Researcher: The target is a DinB-like domain-containing protein from Emticicia.

Target sequence: MSPTEVYPNLETIVNQYINSLDDYSDEHFFFKTNDETWSLGQMYEHLTVSSQFFFLANCVRCLEKRKGQLGGEKTHFGEQQFKYGGFPPVKLKIPDAIRGPEPVAKTREEYKSILAKILVDSQNLIEAVSNDDGSYKALQVAMGWLDAKEWYYLHEMHYRHHLRQKTELENQVIS

Starting minibinder: MAEYDFDGMTTEEVVKLLKNLIEQLVEIFEELEKEEEEAEEAGDDDGLEDVREELEDVRFAADMF

Modeller: Every structure and binding outcome here is a computed prediction, and nothing has been measured.

Researcher: What is the expected outcome of Asp5→Gln in the binder?

Modeller: Binding is probably unchanged. In this loop position, aspartate and glutamine both only graze target Tyr84, so the charge seems to matter little. The starting design stays.

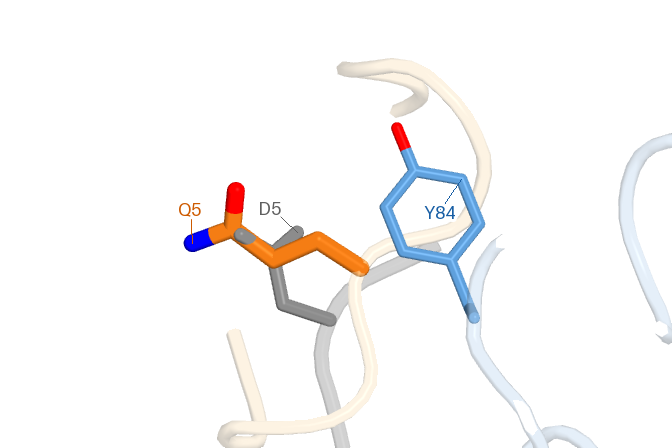
Asp5→Gln beside target Tyr84, with the old side chain gray, the new one orange and target residues blue. Only one of the repeated predictions is pictured each time, with dashes for its possible hydrogen bonds; the text counts only contacts that most of the models share.

Researcher: How does Phe29→Gly/Phe60→Tyr/Phe65→Tyr compare with the starting design?

Modeller: Predicted binding is impaired, so the mutations are dropped. Gly29, in the first helix, loses the contact with target Ile98. Tyr60, in the second, keeps the target's Val49, Ser50 and Phe54 but loses Phe53. Terminal Tyr65 still meets target Phe77, adding Phe87 and a hydrogen bond to Gln81. Lost packing or glycine's poor helix propensity may outweigh those gains, but the effects cannot be separated.

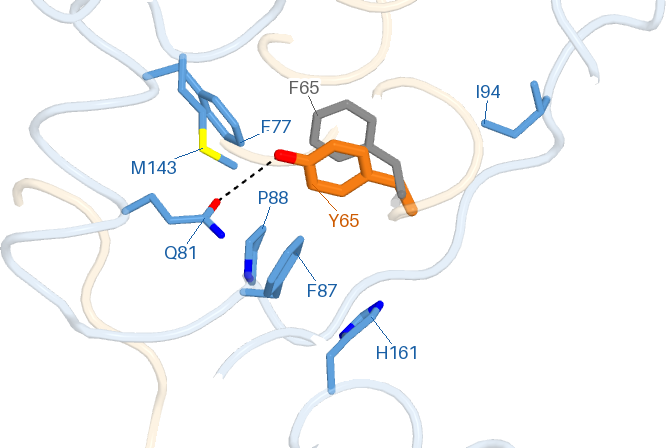
Phe65→Tyr among target residues including Phe77, Gln81 and Phe87.

Researcher: Would Asp5→Ile keep, gain or lose binding?

Modeller: It is likely to keep it. Isoleucine lies against the target's Pro88 and Pro89, and binder Asp63 gains a hydrogen bond to the backbone of target Gly100. However, binder Tyr4 leaves Pro89, so contacts may simply be traded. Asp5 stays.

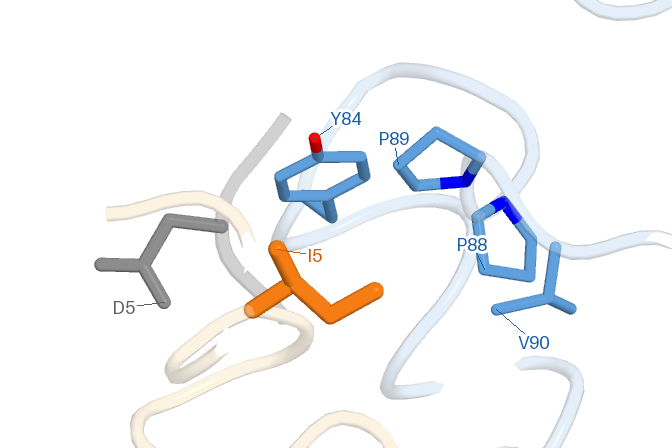
Asp5→Ile with target Tyr84, Pro88, Pro89 and Val90.

Researcher: What is expected from Phe29→Ala?

Modeller: Probably unchanged binding, so it is not adopted. The ring rested on target Ile98, whereas alanine only brushes Ala97 and Ile98. The binder's Leu25 and Arg59 now reach Ile98, perhaps compensating. Losing this ring is therefore unlikely to explain the earlier triple mutant's decline by itself.

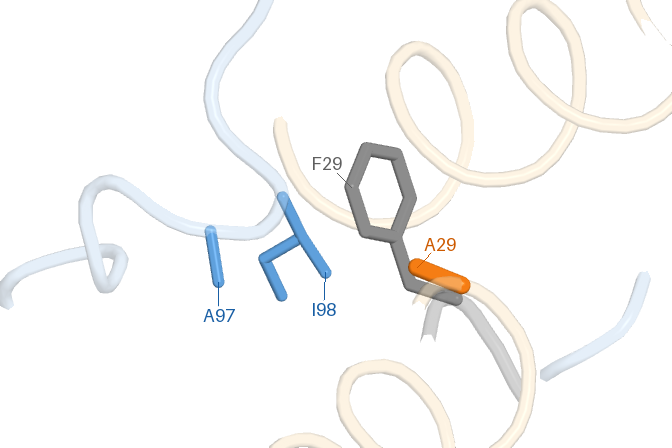
Phe29→Ala beside target Ala97 and Ile98.

Researcher: How does Asp7→Glu/Leu18→Gln/Ala61→Pro compare?

Modeller: Binding is likely impaired, and the candidate is set aside. It has no reliable modelled placement, so only the old contacts are informative. Asp7 formed a salt bridge with target Lys83, Leu18 nestled against the target's Phe77, Val90 and Leu92, and Ala61 made only glancing contact. A polar group in that hydrophobic patch or a proline in the second helix could each be responsible.

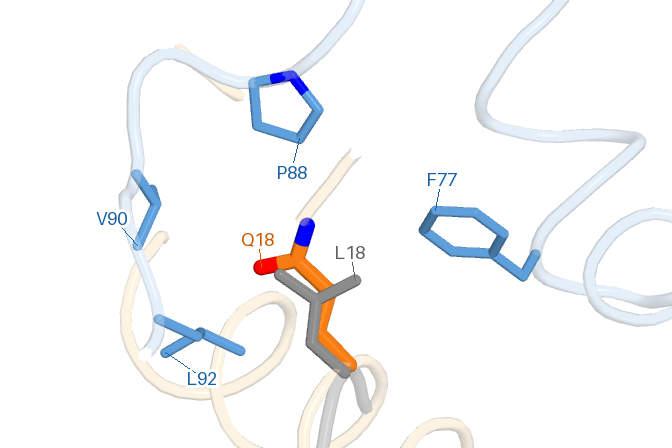
Leu18→Gln with target Phe77, Pro88, Val90 and Leu92.

Researcher: Does Phe6→Trp keep, gain or lose binding?

Modeller: It is predicted to keep it. This loop phenylalanine sits against the target's Phe77, Gln80, Gln81 and Pro88, and tryptophan extends that to Tyr84 and Phe87. The site appears to have room for a larger ring without rewarding it, so Phe6 stays.

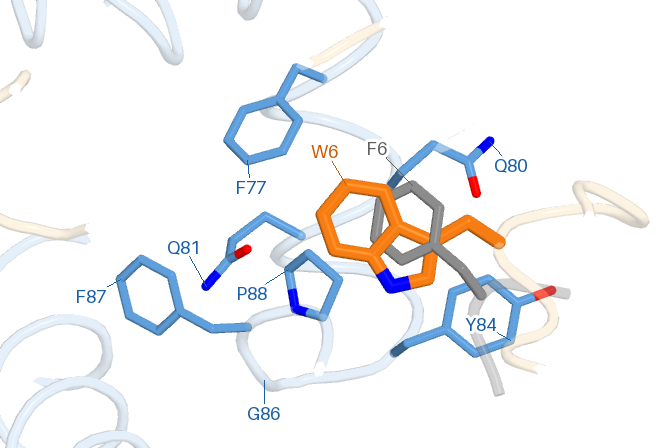
Phe6→Trp among target residues including Phe77, Gln80, Tyr84 and Pro88.

Researcher: What outcome is expected for Asp5→Lys?

Modeller: Probably unchanged binding, and it is not retained. Lysine loses even the faint touch on target Tyr84. Acidic, neutral, hydrophobic and basic side chains all fare alike here, suggesting that this position contributes little.

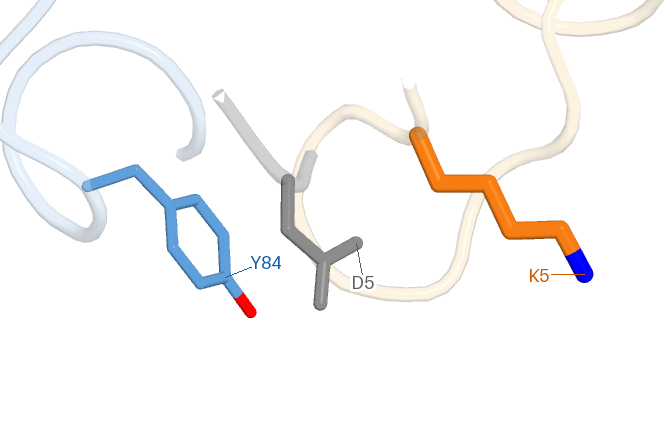
Asp5→Lys near target Tyr84.

Researcher: Where does Arg59→Trp stand against the starting design?

Modeller: Predicted binding is comparable. From the second helix, arginine lies against target Gly100, while tryptophan spreads along the loop from Ile98 to Pro101. The broader contact brings no evident benefit, and Arg59 remains.

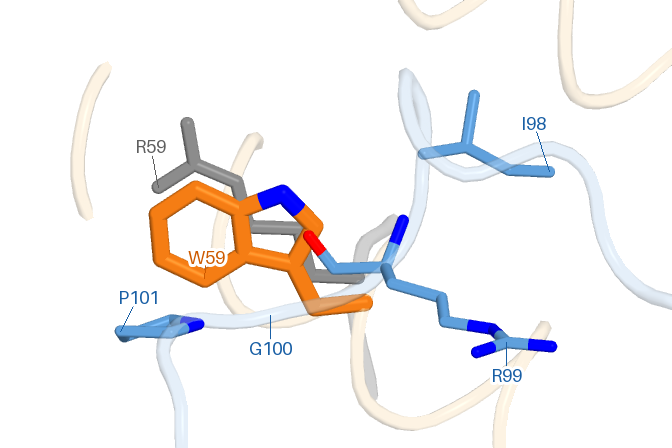
Arg59→Trp with target Ile98, Arg99, Gly100 and Pro101.

Researcher: Is Arg59→Leu expected to keep, gain or lose binding?

Modeller: It is likely to keep it. Leucine holds target Gly100 and adds Ile98, while binder Asp7 and Leu17 lose target Lys83 and Phe77, respectively. A positive charge at position 59 seems dispensable in this design, which stays as it is.

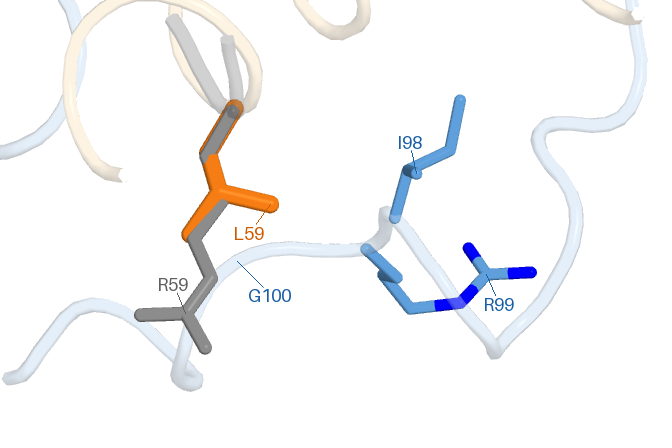
Arg59→Leu with target Ile98, Arg99 and Gly100.

Researcher: What is the expected effect of Asp57→Glu?

Modeller: Probably improved binding. Glutamate preserves this second-helix position's packing on target Phe54 and its salt bridge with Arg61, and adds a hydrogen bond to Asn58. The extra methylene plausibly gives the carboxylate better reach, and glutamate also suits helices better. This becomes the best design so far.

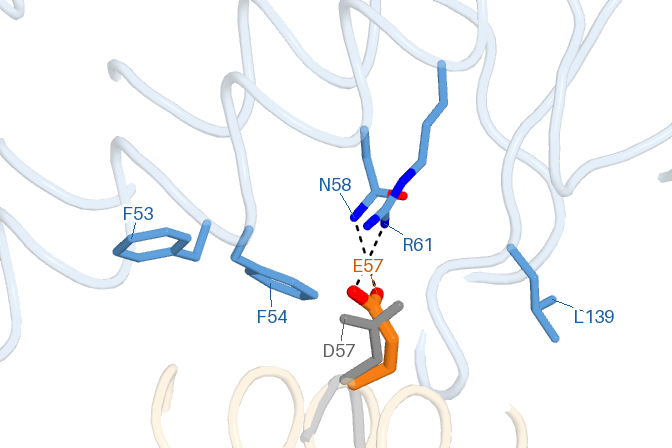
Asp57→Glu among target residues including Phe54, Asn58 and Arg61.

Researcher: How does adding Ala2→Lys compare with that design?

Modeller: Binding is likely comparable. Neither residue at this loose end of the binder makes lasting contact with the target, and the mutation is left out.

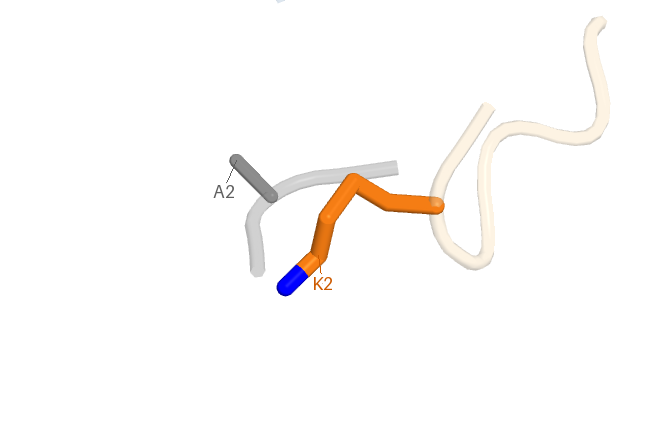
Ala2→Lys, with the old binder laid onto the new pose and no target residue close enough to draw.

Researcher: Would Asp7→Glu/Leu25→Met/Phe60→Trp keep, gain or lose binding?

Modeller: It is predicted to keep it. Glu7 retains the backbone hydrogen bond to target Tyr84 that Asp7 makes in the best design so far, adding packing there and a hydrogen bond to Gln80. Met25, like leucine, meets the target's Val141 and Ala142. Trp60 holds target Phe54 but leaves Val49, Ser50 and Phe53. Gains and losses may cancel, and none of these mutations is carried forward.

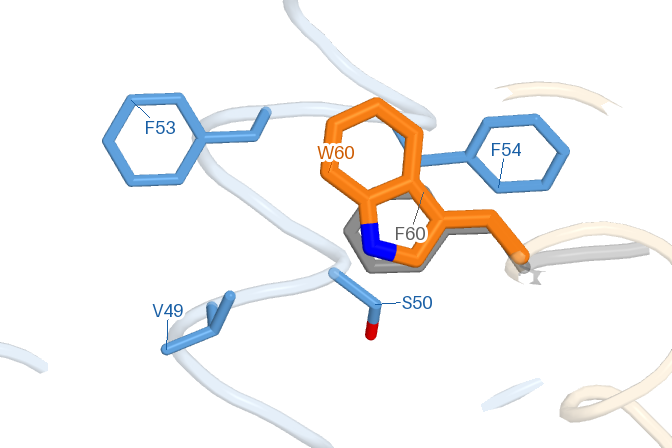
Phe60→Trp with target Val49, Ser50, Phe53 and Phe54.

Researcher: What is expected of Ala62→Asp?

Modeller: Probably greatly diminished binding. Alanine, late in the second helix, fits against target Ile98, whereas the mutant has no dependable predicted pose. Pressing a charge against that hydrophobic side chain would cost hydration without supplying a partner, which may explain the result. Ala62 stays.

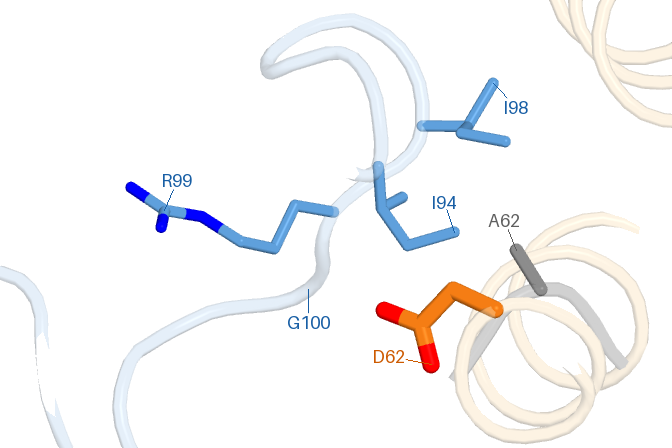
Ala62→Asp with target Ile94, Ile98, Arg99 and Gly100.

Researcher: How does Asp63→Ala compare with the best design so far?

Modeller: Binding is likely improved, and Ala63 joins Glu57. Aspartate only skimmed the target's His46 and Ile94, and alanine just skims His46, so new contacts do not explain the gain. Removing a poorly paired charge or steadying the end of the helix might.

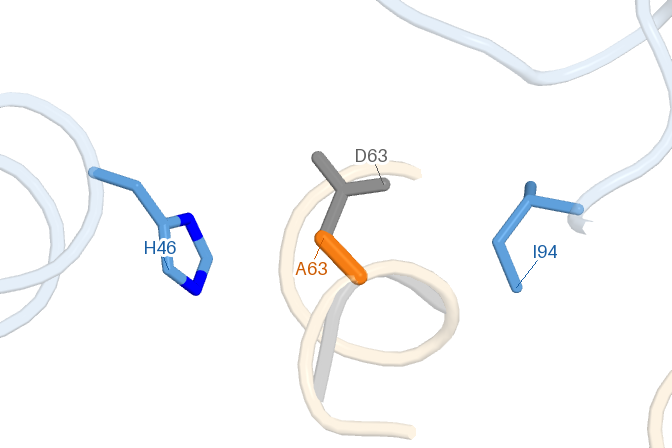
Asp63→Ala near target His46 and Ile94.

Researcher: Does Phe6→Tyr/Val26→Trp/Phe65→Trp keep, gain or lose binding?

Modeller: It is likely to lose binding, so it is discarded. Tyr6 hydrogen-bonds to the backbone of target Gln81 but gives up Phe77. Trp26, in the first helix, adds target Ala97 to valine's Pro95 and Ile98, while Trp65 keeps the target's Phe77 and Phe87. Binder Tyr4 and Leu25 lose some packing as other residues gain contacts. The added bulk may shift the fit, though no single mutation can be blamed.

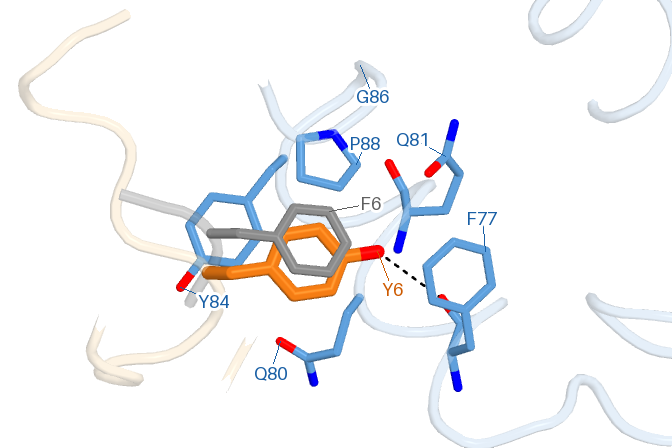
Phe6→Tyr among target residues including Phe77, Gln80, Gln81 and Tyr84.

Researcher: What is the expected outcome of Ile22→Leu/Glu53→Gln/Glu57→Ile?

Modeller: Probably much weaker binding, and the best design so far stands. Leu22 keeps target Pro95 and adds Leu92. Gln53 turns a salt bridge with target Lys67 into a hydrogen bond. Ile57 loses the target's Arg61 and Asn58 and scarcely reaches Phe54. Removing acids that face basic residues is a plausible cause, consistent with the gain from Glu57, although these mutations are not isolated.

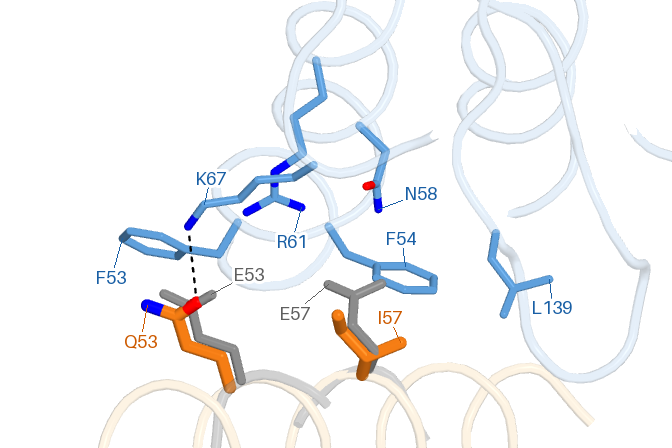
Glu57→Ile and Glu53→Gln among target residues including Phe54, Asn58, Arg61 and Lys67.

Researcher: Where does Asp7→Gly/Glu30→Arg/Met64→Asp stand?

Modeller: Predicted binding is improved, and the whole set is carried forward. Gly7 exchanges packing on target Gln80 and the Lys83 salt bridge for a backbone hydrogen bond to Lys83. Position 30 has no stable target contact either way. Met64, in the binder's tail, lay among the target's Phe54, Phe55, Phe87, Leu154 and His158, with a backbone hydrogen bond to His161. Asp64 still lies against Phe87 and His158, but hydrogen-bonds to His46, His158 and His162.

Histidines can donate hydrogen bonds to a carboxylate, making that cluster an attractive explanation. Yet the binder's Met9, Leu17 and Ile22 also gain contacts while others lose some, so the credit belongs to the combination.

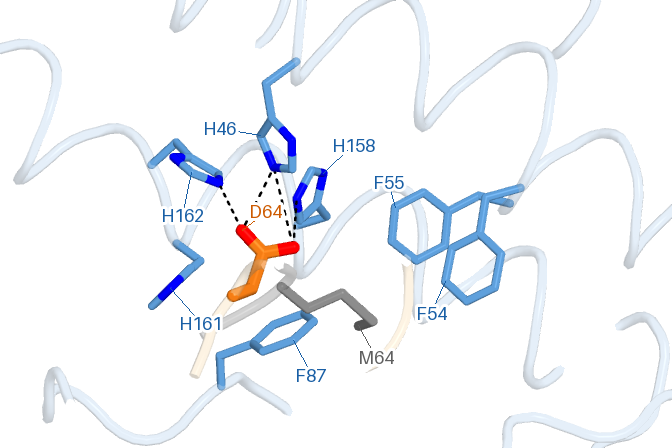
Met64→Asp among target residues including His46, Phe87, His158 and His162.

Researcher: On that background, would Arg59→Tyr keep, gain or lose binding?

Modeller: It is predicted to lose binding, so Arg59 stays. Tyrosine extends from target Gly100 across Ile98 to Pro101, as tryptophan did without penalty in the starting design. The local contacts therefore do not explain the decline. Elsewhere, binder Gly7 and Met9 let go of target Lys83 and Gln80, but the next explanation to consider, a shifted pose, remains uncertain.

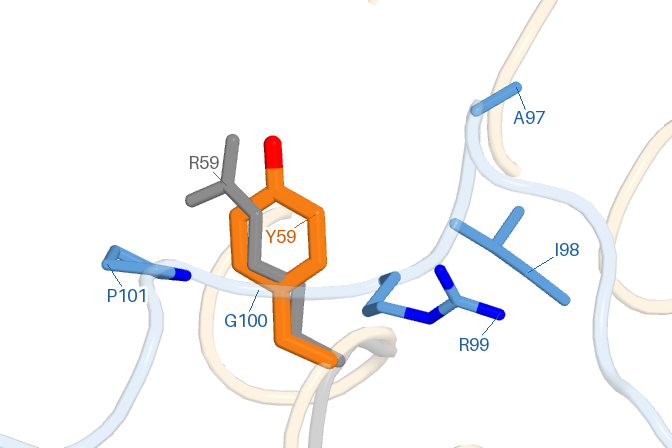
Arg59→Tyr beside the target loop from Ala97 to Pro101.

Researcher: What is expected from Leu25→Met alone?

Modeller: Probably unchanged binding, and Leu25 stays. Both side chains rest on target Val141, suggesting that either medium-sized hydrophobic residue serves. Binder Gly7 switches its backbone hydrogen bond from target Lys83 to Gln80, and Met9 leaves Gln80, so those loop contacts appear dispensable.

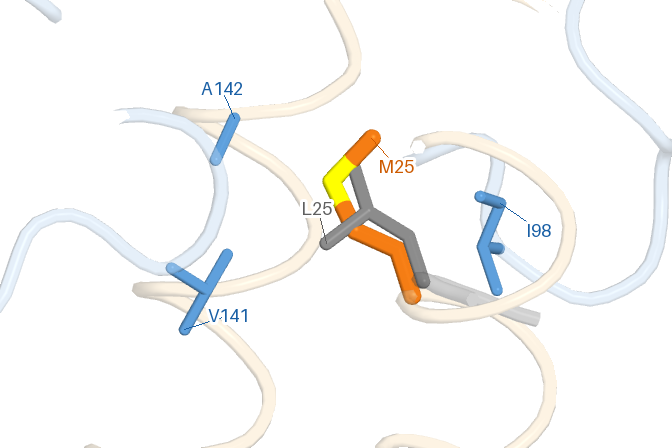
Leu25→Met with target Ile98, Val141 and Ala142.

Researcher: Which design is best overall?

Modeller: The one carrying Asp7→Gly/Glu30→Arg/Asp57→Glu/Asp63→Ala/Met64→Asp. It is predicted to bind far better than the starting design, with a confidently modelled interface.

Final sequence: MAEYDFGGMTTEEVVKLLKNLIEQLVEIFRELEKEEEEAEEAGDDDGLEDVREELEEVRFAAADF

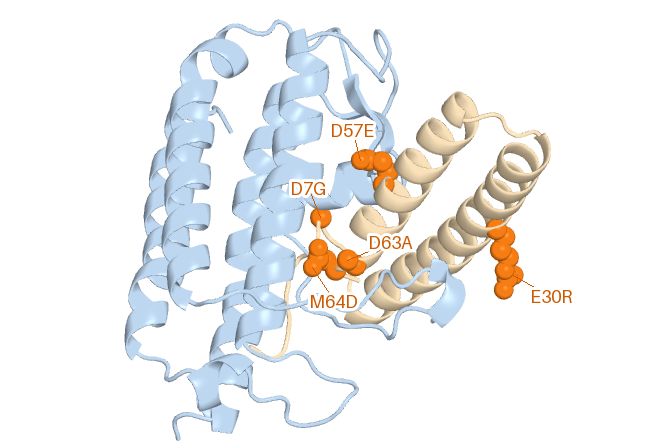
The whole final complex, with the target pale blue, the binder pale orange and side chains that differ from the start as orange spheres.

Researcher: What does this target want from a binder?

Modeller: The predictions favor a broad hydrophobic face with well-placed acids. The binder's Phe6, Leu17, Leu18, Leu21 and Phe65 gather around target Phe77. Binder Ile22, Val26 and Ala62 cover the target loop from Leu92 to Ile98, Leu25 and Val58 meet target Val141, and Phe60 lies against the target's Phe53 and Phe54. Several of these roles rest on modelled contacts alone.

Among polar positions, the best-supported choice is glutamate at binder position 57, facing target Asn58 and Arg61. Binder Glu53 opposite target Lys67 and Asp64 at the target's histidines also look suitable, though their evidence comes from combined mutations. Alanine is favored at binder positions 62 and 63, whereas 2 and 5 tolerate change.

The predictions argue against aspartate at 62, tyrosine at 59 in the final background and, less certainly, neutralizing 53 and 57, making 18 polar, or putting glycine or proline in the helices. Larger aromatic rings often touch more of this target, but no candidate introducing one is predicted to bind better.